The target is an extracellular membrane protein from Legionellaceae that contains a CFEM domain. Its binding site is a largely nonpolar patch of helices and connecting loops, with lysine and arginine side chains around the rim.

Target sequence: MNGSIKGVLACCLLAFGSASFAACPSAAPITSAQFCQSFKAATECHCVFSGLRGGICTNMNQFYIKMINTLGTLPRVCSLQRYTATQECIDDWNCYRYGGLTSDGQLCSGTGHACD

The starting design is a helical minibinder of 94 residues: SEERRKEKAEVMAKLKGKIKEKVKEAEKIIEKAKDEDDKEYLRMIVKLQVEQVMDEFEEFFDAYGYEETLEVLEEYTFKGPLEAIKRMVDEFNQ

Predicted starting complex, target first:
């Protein structure tokens, strides 16, 4: 008999968040065409490094919603995170989720589109 | 069913007991961080870890039922999440 599907799922539940020792990448500037991809990659890396499962870490909307529901507000989350300045964190998330203009009037991601 | 609701409530109560133990252990590790802002960040991370674990056990129960979920729960130690906290403390203290 092959290992049961229960054994595989139990290993997944027991193997939480073993983060690699590799440094996480940095997001490209908020106005760059590379912003969406780079911000997602950085966020996923930090999420995994924090001992969270990769599934939630690869779904940016789900991760954002979980953070806000658990911790309250984006400014609070961003004031606590260590990876970027508080306002940069707020601007990055707002551009990623909503697109539009940065606080200084430039186009998010070079196009003004949300990243989704 | 009523039986399944009672079983799920029992499993989640046992999980919450283990979570209390995990949080106490995590707090001991967090106290080693030098910066008070880093401690607060790590407490935020522990909250996220707890929420994820609770969601995963609930989903596992819904998929596999009482006996399978209880077996996994009895073996569950939070080793991965706690090691992540230790690693972050070490990194932040550099």
């Amino acid at each position: 008999m092959n290992g049961s599907i229960k054994g595989v799922l139990a290993c997944c539940l027991l193997a939480f968040g073993s983060a690699s020792f590799a440094a996480c990448p940095s997001a490209a500037p908020i106005t760059s065409a590379q912003f969406c991809q780079s911000f997602k990659a950085a966020t996923e890396c930090h999420c995994v490094f924090s001992g969270l499962r990769g599934g939630i870490c690869t779904n940016m909307n789900q991760f954002y919603i979980k953070m806000i529901n658990t911790l309250g507000t984006l400014p609070r989350v961003c004031s606590l995170q260590r990876y970027t300045a508080t306002q940069e964190c707020i601007d990055d998330w707002n551009c990623y989720r909503y697109g539009g203009l940065t606080s200084d009037g430039q186009l998010c991601s070079g196009t003004g589109h949300a990243c989704d | 069913s009523e039986e399944r609701r009672k079983e799920k409530a029992e499993v989640m109560a046992k999980l919450k007991g283990k979570i209390k133990e995990k949080v106490k252990e995590a707090e001991k590790i967090i106290e080693k961080a030098k910066d008070e802002d880093d401690k607060e960040y790590l407490r935020m991370i522990v909250k996220l870890q707890v929420e994820q674990v609770m969601d995963e056990f609930e989903e596992f129960f819904d998929a596999y039922g009482y006996e399978e979920t209880l077996e996994v729960l009895e073996e569950y130690t939070f080793k991965g999440p706690l090691e992540a906290i230790k690693r972050m403390v070490d990194e932040f203290n550099q």

The binder's second helix supplies most of the interface. Its Tyr41, Met44 and Leu48 cover a surface that includes target Leu52, Met67, Leu71 and Leu80, while its Asp38, Glu40, Asp55 and Glu56 form salt bridges with target Arg82, Arg76, Lys66 and Arg53, respectively. The fourth helix rests against target Phe49 and Ser50. All structures and binding outcomes here come from computation, not experiment. Each round is compared with the baseline, the best design so far, and replacements are kept only when they improve on it.

As a result of G80L in round 1, predicted affinity decreases sharply. Binder Gly80 lies in a loop and only grazes target Phe16, and with leucine there the binder cannot be placed reliably. The loop may lack room for a long, branched side chain, or may change shape to accommodate it.

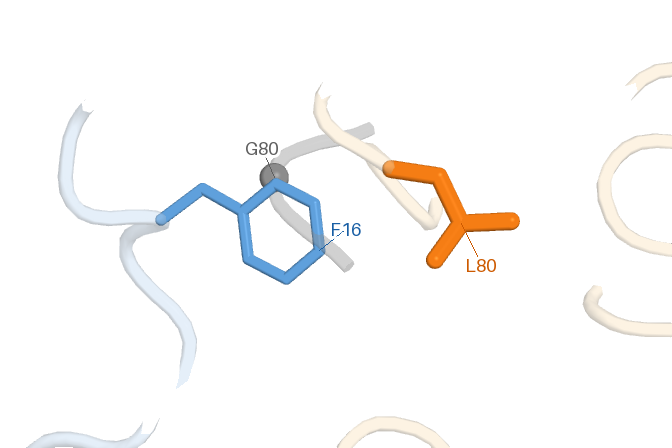
G80L near target Phe16, with the old residue in gray, the new side chain in orange and the target residue in blue. Throughout, dashed lines are the polar contacts of just the one model drawn; only those that persist from model to model count as bonds in the text.

Round 2 sets E56Y with A84L against the baseline, and the prediction is far worse. Tyrosine cannot reproduce the salt bridge from binder Glu56 to target Arg53, and leucine adds bulk where Ala84, on the binder's fourth helix, skims target Phe49, Ser50 and Gly51. No convincing complex emerges, and either replacement could be responsible.

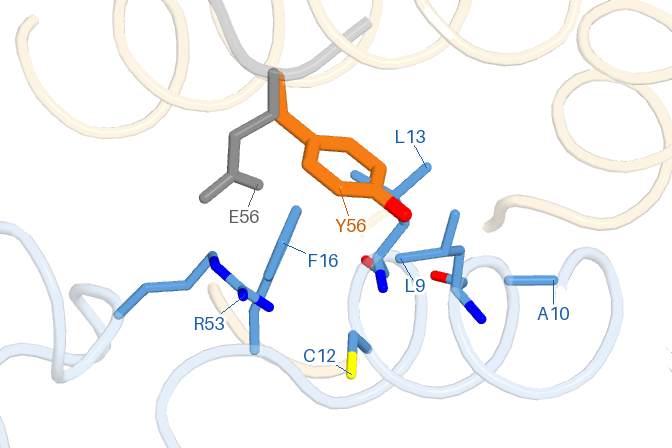
E56Y laid onto the earlier design's pose, with target residues including Leu13, Phe16 and Arg53.

After Y41L and E56D in round 3, the computed affinity is lower. Binder Tyr41 spreads its ring over target Leu80, Gln81 and Tyr83, a surface that leucine may cover less well, while aspartate keeps the charge at position 56 but shortens its reach. The variant's placement is uncertain, and the two effects cannot be separated.

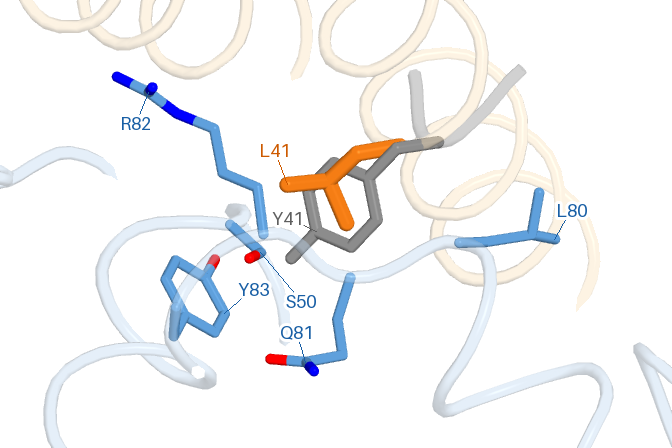
Y41L beside target Ser50, Leu80, Gln81, Arg82 and Tyr83.

The D38Y and M88Y mutant of round 4 is expected to bind less avidly than the baseline. It gives up the acid that pairs with target Arg82 and puts a rigid ring where binder Met88 meets target Phe49 and Ser50. The lost charge is a plausible cost, but there is no dependable model of the complex, and neither replacement can be singled out.

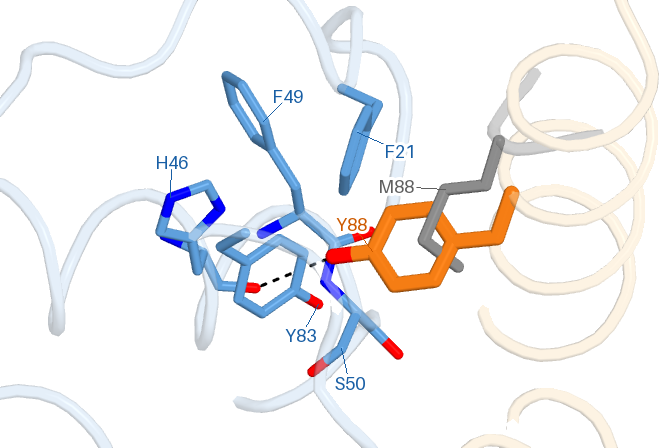
M88Y with target Phe21, His46, Phe49, Ser50 and Tyr83.

Should V53Y be adopted in round 5, the target is predicted to be held about equally tightly. Val53, on the binder's second helix, has no lasting contact with the target. Tyrosine reaches target Arg53, and binder Glu51 comes against target Lys66, but these added contacts bring no evident benefit.

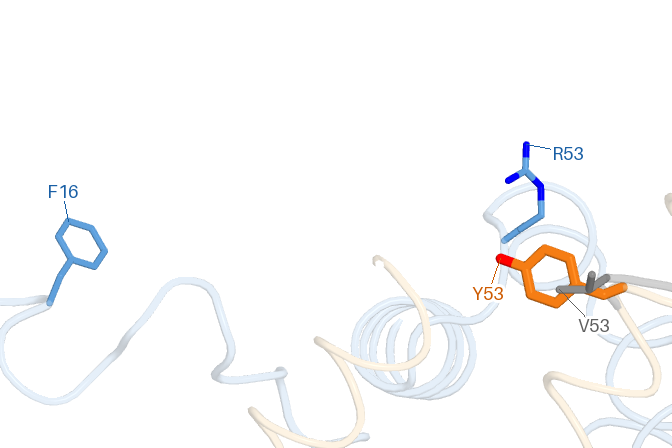
V53Y near target Phe16 and Arg53.

As a result of Y41Q and M88T in round 6, modelled affinity falls steeply. Smaller, more polar side chains replace the ring on target Leu80 and the methionine on target Phe49. The binder no longer finds a well-defined position, perhaps because its second and fourth helices lose nonpolar surface together.

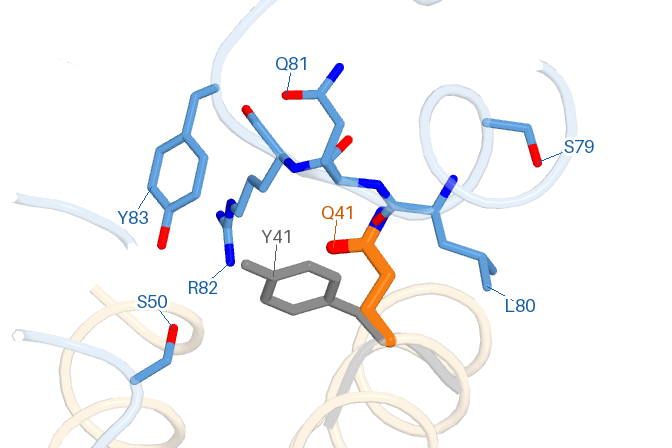
Y41Q superimposed on the earlier design's pose, with target residues including Leu80, Gln81 and Tyr83.

Round 7 compares I45V with the baseline, and the two are predicted to be roughly equivalent. Valine is one carbon smaller but still meets target Ser50 from the second helix. Neither this trimming nor the loss of packing between binder Glu56 and target Arg53 appears to cost much.

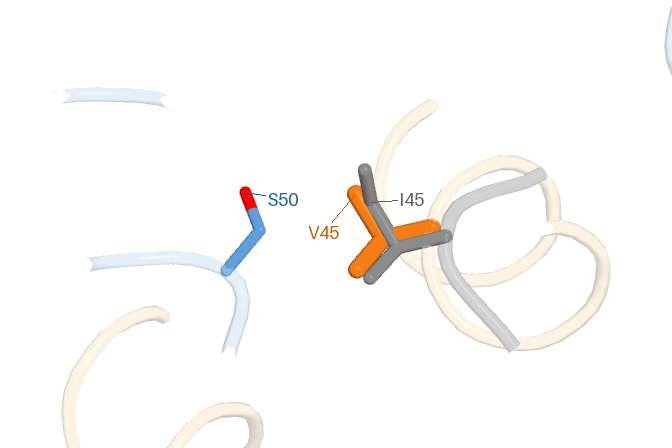
I45V beside target Ser50.

After E56Q and F92T in round 8, predicted affinity is about the same. Binder Gln56 lets go of target Leu13 and Arg53, and position 92, on the fourth helix, has no steady partner before or after. Binder Asp55 also loses its salt bridge to target Lys66, while binder Asp37 gains one to target Arg76. The Glu56 bridge thus seems dispensable, at least when other contacts can rearrange.

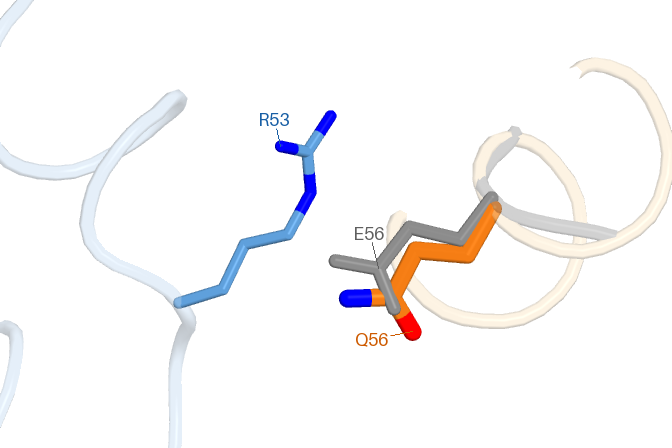
E56Q and target Arg53, with the old binder laid onto the new pose.

The Y41E and E91M mutant of round 9 is expected to bind far less avidly than the baseline. Glutamate puts a charge where the binder's ring covered target Leu80, and methionine replaces a fourth-helix acid that lay against target Phe49. Burying a carboxylate is generally costly, but with paired replacements and no trustworthy bound structure, that explanation remains an inference.

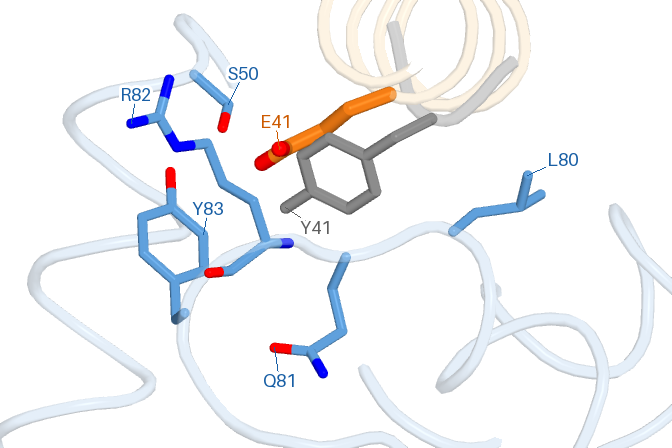
Y41E with target Ser50, Leu80, Gln81, Arg82 and Tyr83.

Should L48N be adopted in round 10, the target is predicted to be held much more weakly. Binder Leu48 sits at the centre of the interface, among target Leu52, Met67, Thr70 and Leu71, and its replacement leaves no clear binding mode. Asparagine is similar in size, but its amide needs hydrogen-bond partners that this greasy patch probably cannot supply.

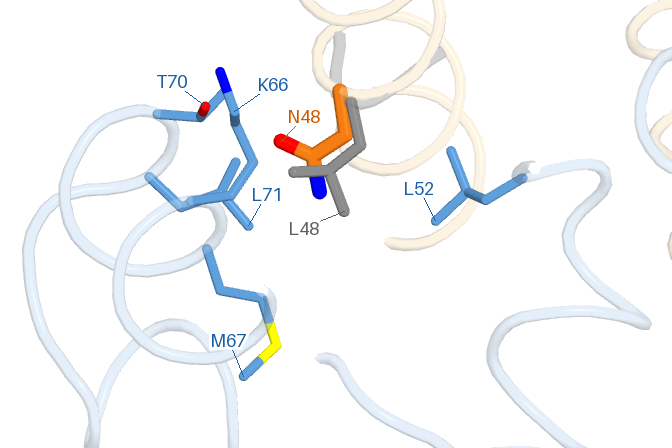
L48N laid onto the earlier design's pose, among target Leu52, Lys66, Met67, Thr70 and Leu71.

As a result of E74K and G80P in round 11, predicted affinity increases, and both enter the baseline. Neither Lys74, on the binder's third helix, nor Pro80, in its loop, makes a steady target contact. Instead the binder shifts: its Asp37 gains a salt bridge to target Arg76 and meets target Leu80, and its Glu40 reaches target Leu71. Binder Met44 and Leu48 give up some packing, and binder Gln49 loses its hydrogen bond to the backbone of target Ser50. Proline may restrain the loop in a useful shape that leucine does not favor, although the charge reversal at position 74 could also contribute.

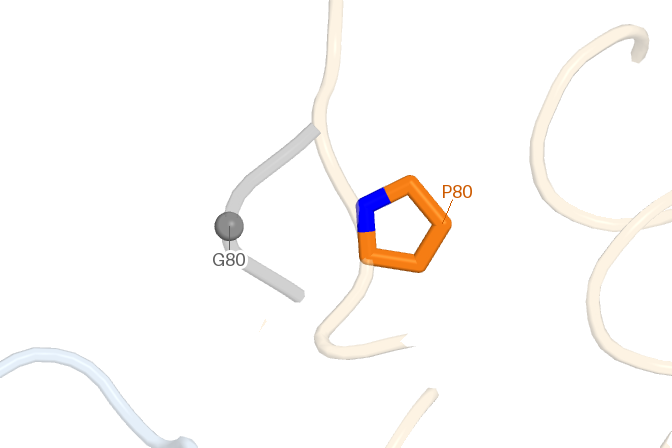
G80P with the old binder laid onto the new pose and no target residue near enough to draw.

Round 12 sets K22Y against this new baseline, and predicted binding is worse. Position 22, on the binder's first helix, has no steady target contact with either side chain. Binder Pro81 moves from target Gly51 to target Arg53, which binder Tyr76 also reaches, but these changes do not clearly explain the decline.

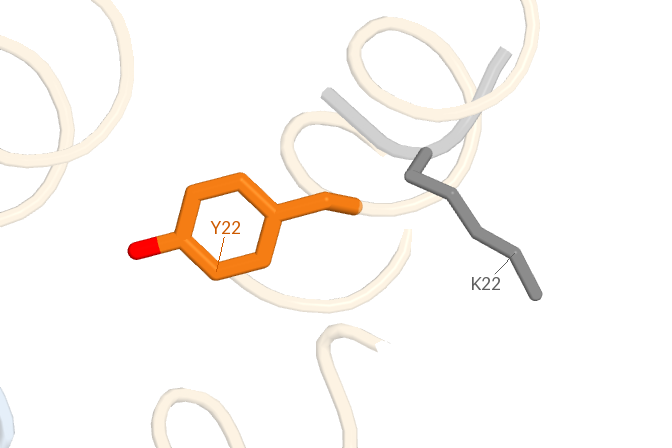
K22Y, with no target residue close enough to be shown.

After Y41F and M54I in round 13, computed affinity is essentially unchanged. Binder Phe41 lacks the hydroxyl that now hydrogen-bonds to target Tyr83, yet its ring covers the target from Leu80 to Tyr83. Position 54, on the same binder helix, stays out of contact. Elsewhere, binder Met44 and Leu48 regain packing as binder Asp37 and Glu40 lose their recently acquired contacts. The ring at position 41 appears to matter more than its hydroxyl.

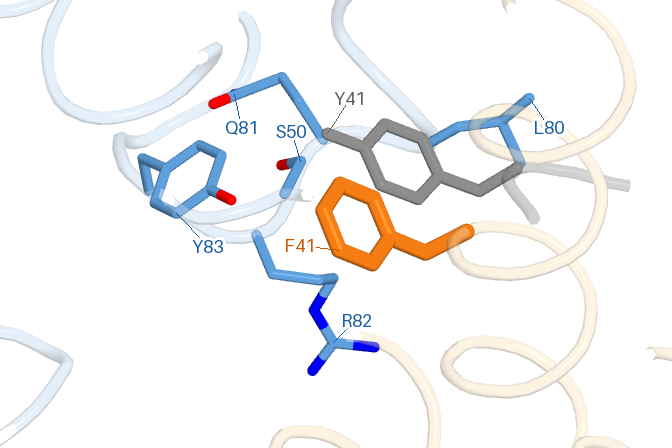
Y41F beside target Ser50, Leu80, Gln81, Arg82 and Tyr83.

The E51Y and M88Y mutant of round 14 is expected to bind more avidly than the baseline, and it takes the baseline's place. On the second helix, Tyr51 lies against target Lys66, which glutamate only brushed. Binder Tyr88 keeps methionine's contact with target Ser50, adds target Phe49, and hydrogen-bonds to target Ser50 and Tyr83. Binder Gln52 also gains a hydrogen bond to the backbone of target Gly54. Tyrosine plausibly suits both places, offering a flat face to lysine's hydrocarbon stem and a hydroxyl to polar neighbours. M88Y also appears in the weaker variant of round 4, so its partner or the shifted pose may matter, and neither replacement earns sole credit.

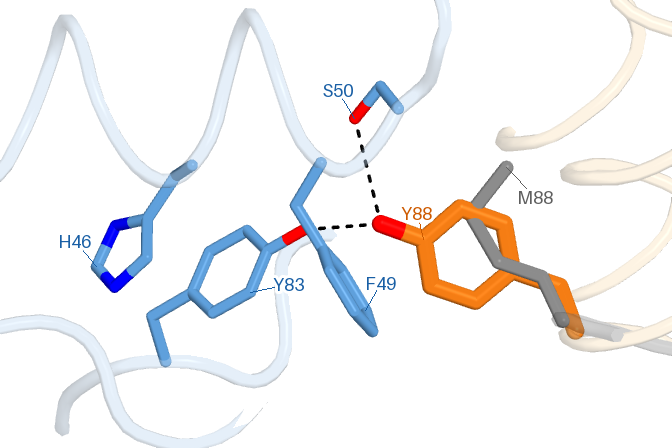
M88Y with target His46, Phe49, Ser50 and Tyr83.

Should E40M and E56R be adopted in round 15, the target is predicted to be held far more weakly. Methionine removes the salt bridge from binder Glu40 to target Arg76, and arginine reverses the charge of binder Glu56, which now rests on target Gly54. No reliable complex results, possibly because both replacements make the binder less complementary to the site's positive rim.

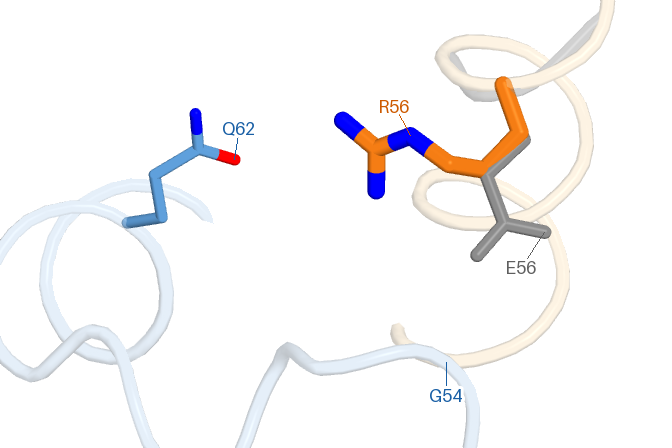
E56R superimposed on the earlier design's pose, near target Gly54 and Gln62.

After Y41W in round 16, predicted affinity is higher, and the replacement is kept. Binder Trp41 still lies on target Leu80 and Gln81, although the hydrogen bond from this position to target Tyr83 disappears and binder Arg87 and Tyr88 stop packing against target Phe49. The contacts alone do not explain the gain, but the broader indole ring may cover the same surface more completely.

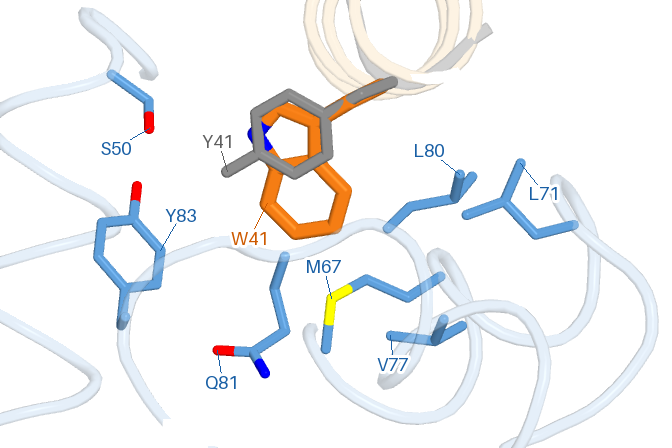
Y41W among target residues including Leu71, Val77, Leu80, Gln81 and Tyr83.

Round 17 compares K79R and R87I together with the baseline, and the prediction is far worse. Binder loop position 79 has no steady partner in either form, while Ile87, on the fourth helix, loses arginine's hydrogen bond to the backbone of target Phe49. Binder Tyr51 and Tyr88 also lose their packing on target Lys66 and Ser50, respectively. Arg87 may help seat the binder, though an effect of K79R cannot be excluded.

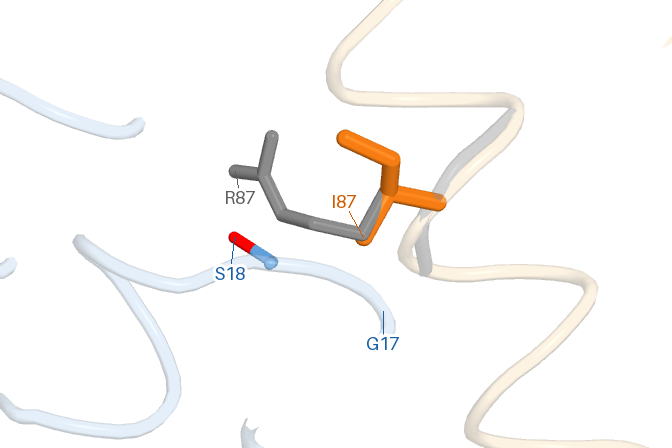
R87I near target Gly17 and Ser18, with the old binder laid onto the new pose.

The best design is that of round 16, which carries Y41W, E51Y, E74K, G80P and M88Y. It is predicted to bind far better than the starting design, and its interface is modelled with confidence.

Final sequence: SEERRKEKAEVMAKLKGKIKEKVKEAEKIIEKAKDEDDKEWLRMIVKLQVYQVMDEFEEFFDAYGYEETLEVLKEYTFKPPLEAIKRYVDEFNQ

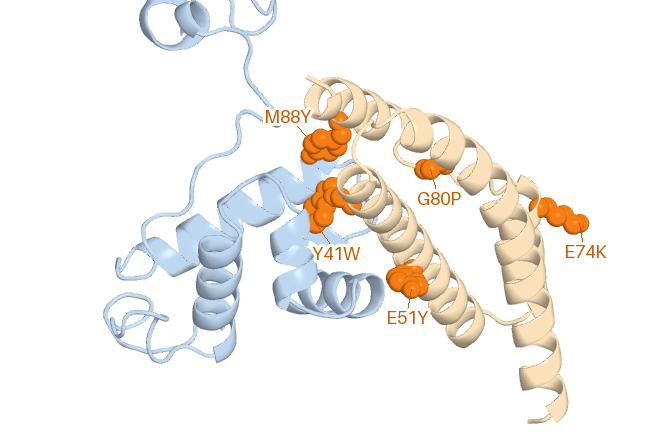
The final complex, with the target in pale blue, the binder in pale orange and the side chains that differ from the start as orange spheres.

For this target, the predictions favor a second helix with a nonpolar centre and acidic edges. Binder Met44 and Leu48 cover the patch around target Leu52, Met67 and Leu71, and position 41 prefers an aromatic ring against target Leu80, with tryptophan the best of those tried. Binder Asp37, Asp38, Glu40 and Asp55 meet the positive charges of target Arg76, Arg82 and Lys66. Tyrosines at binder positions 51 and 88 are favored as a pair, as are Lys74 and Pro80, which seem to act indirectly. Binder Arg87 appears worth keeping for its hydrogen bond to the target backbone, whereas valine at 45 and glutamine at 56 are tolerated in the starting design.

The clearest things to avoid are a polar residue such as asparagine at binder position 48, leucine at 80 and, less severely, tyrosine at 22. On the weaker evidence of paired replacements, the predictions also disfavor losing the ring at 41, removing the acids at 38 or 40, and placing large side chains at 56 or 84.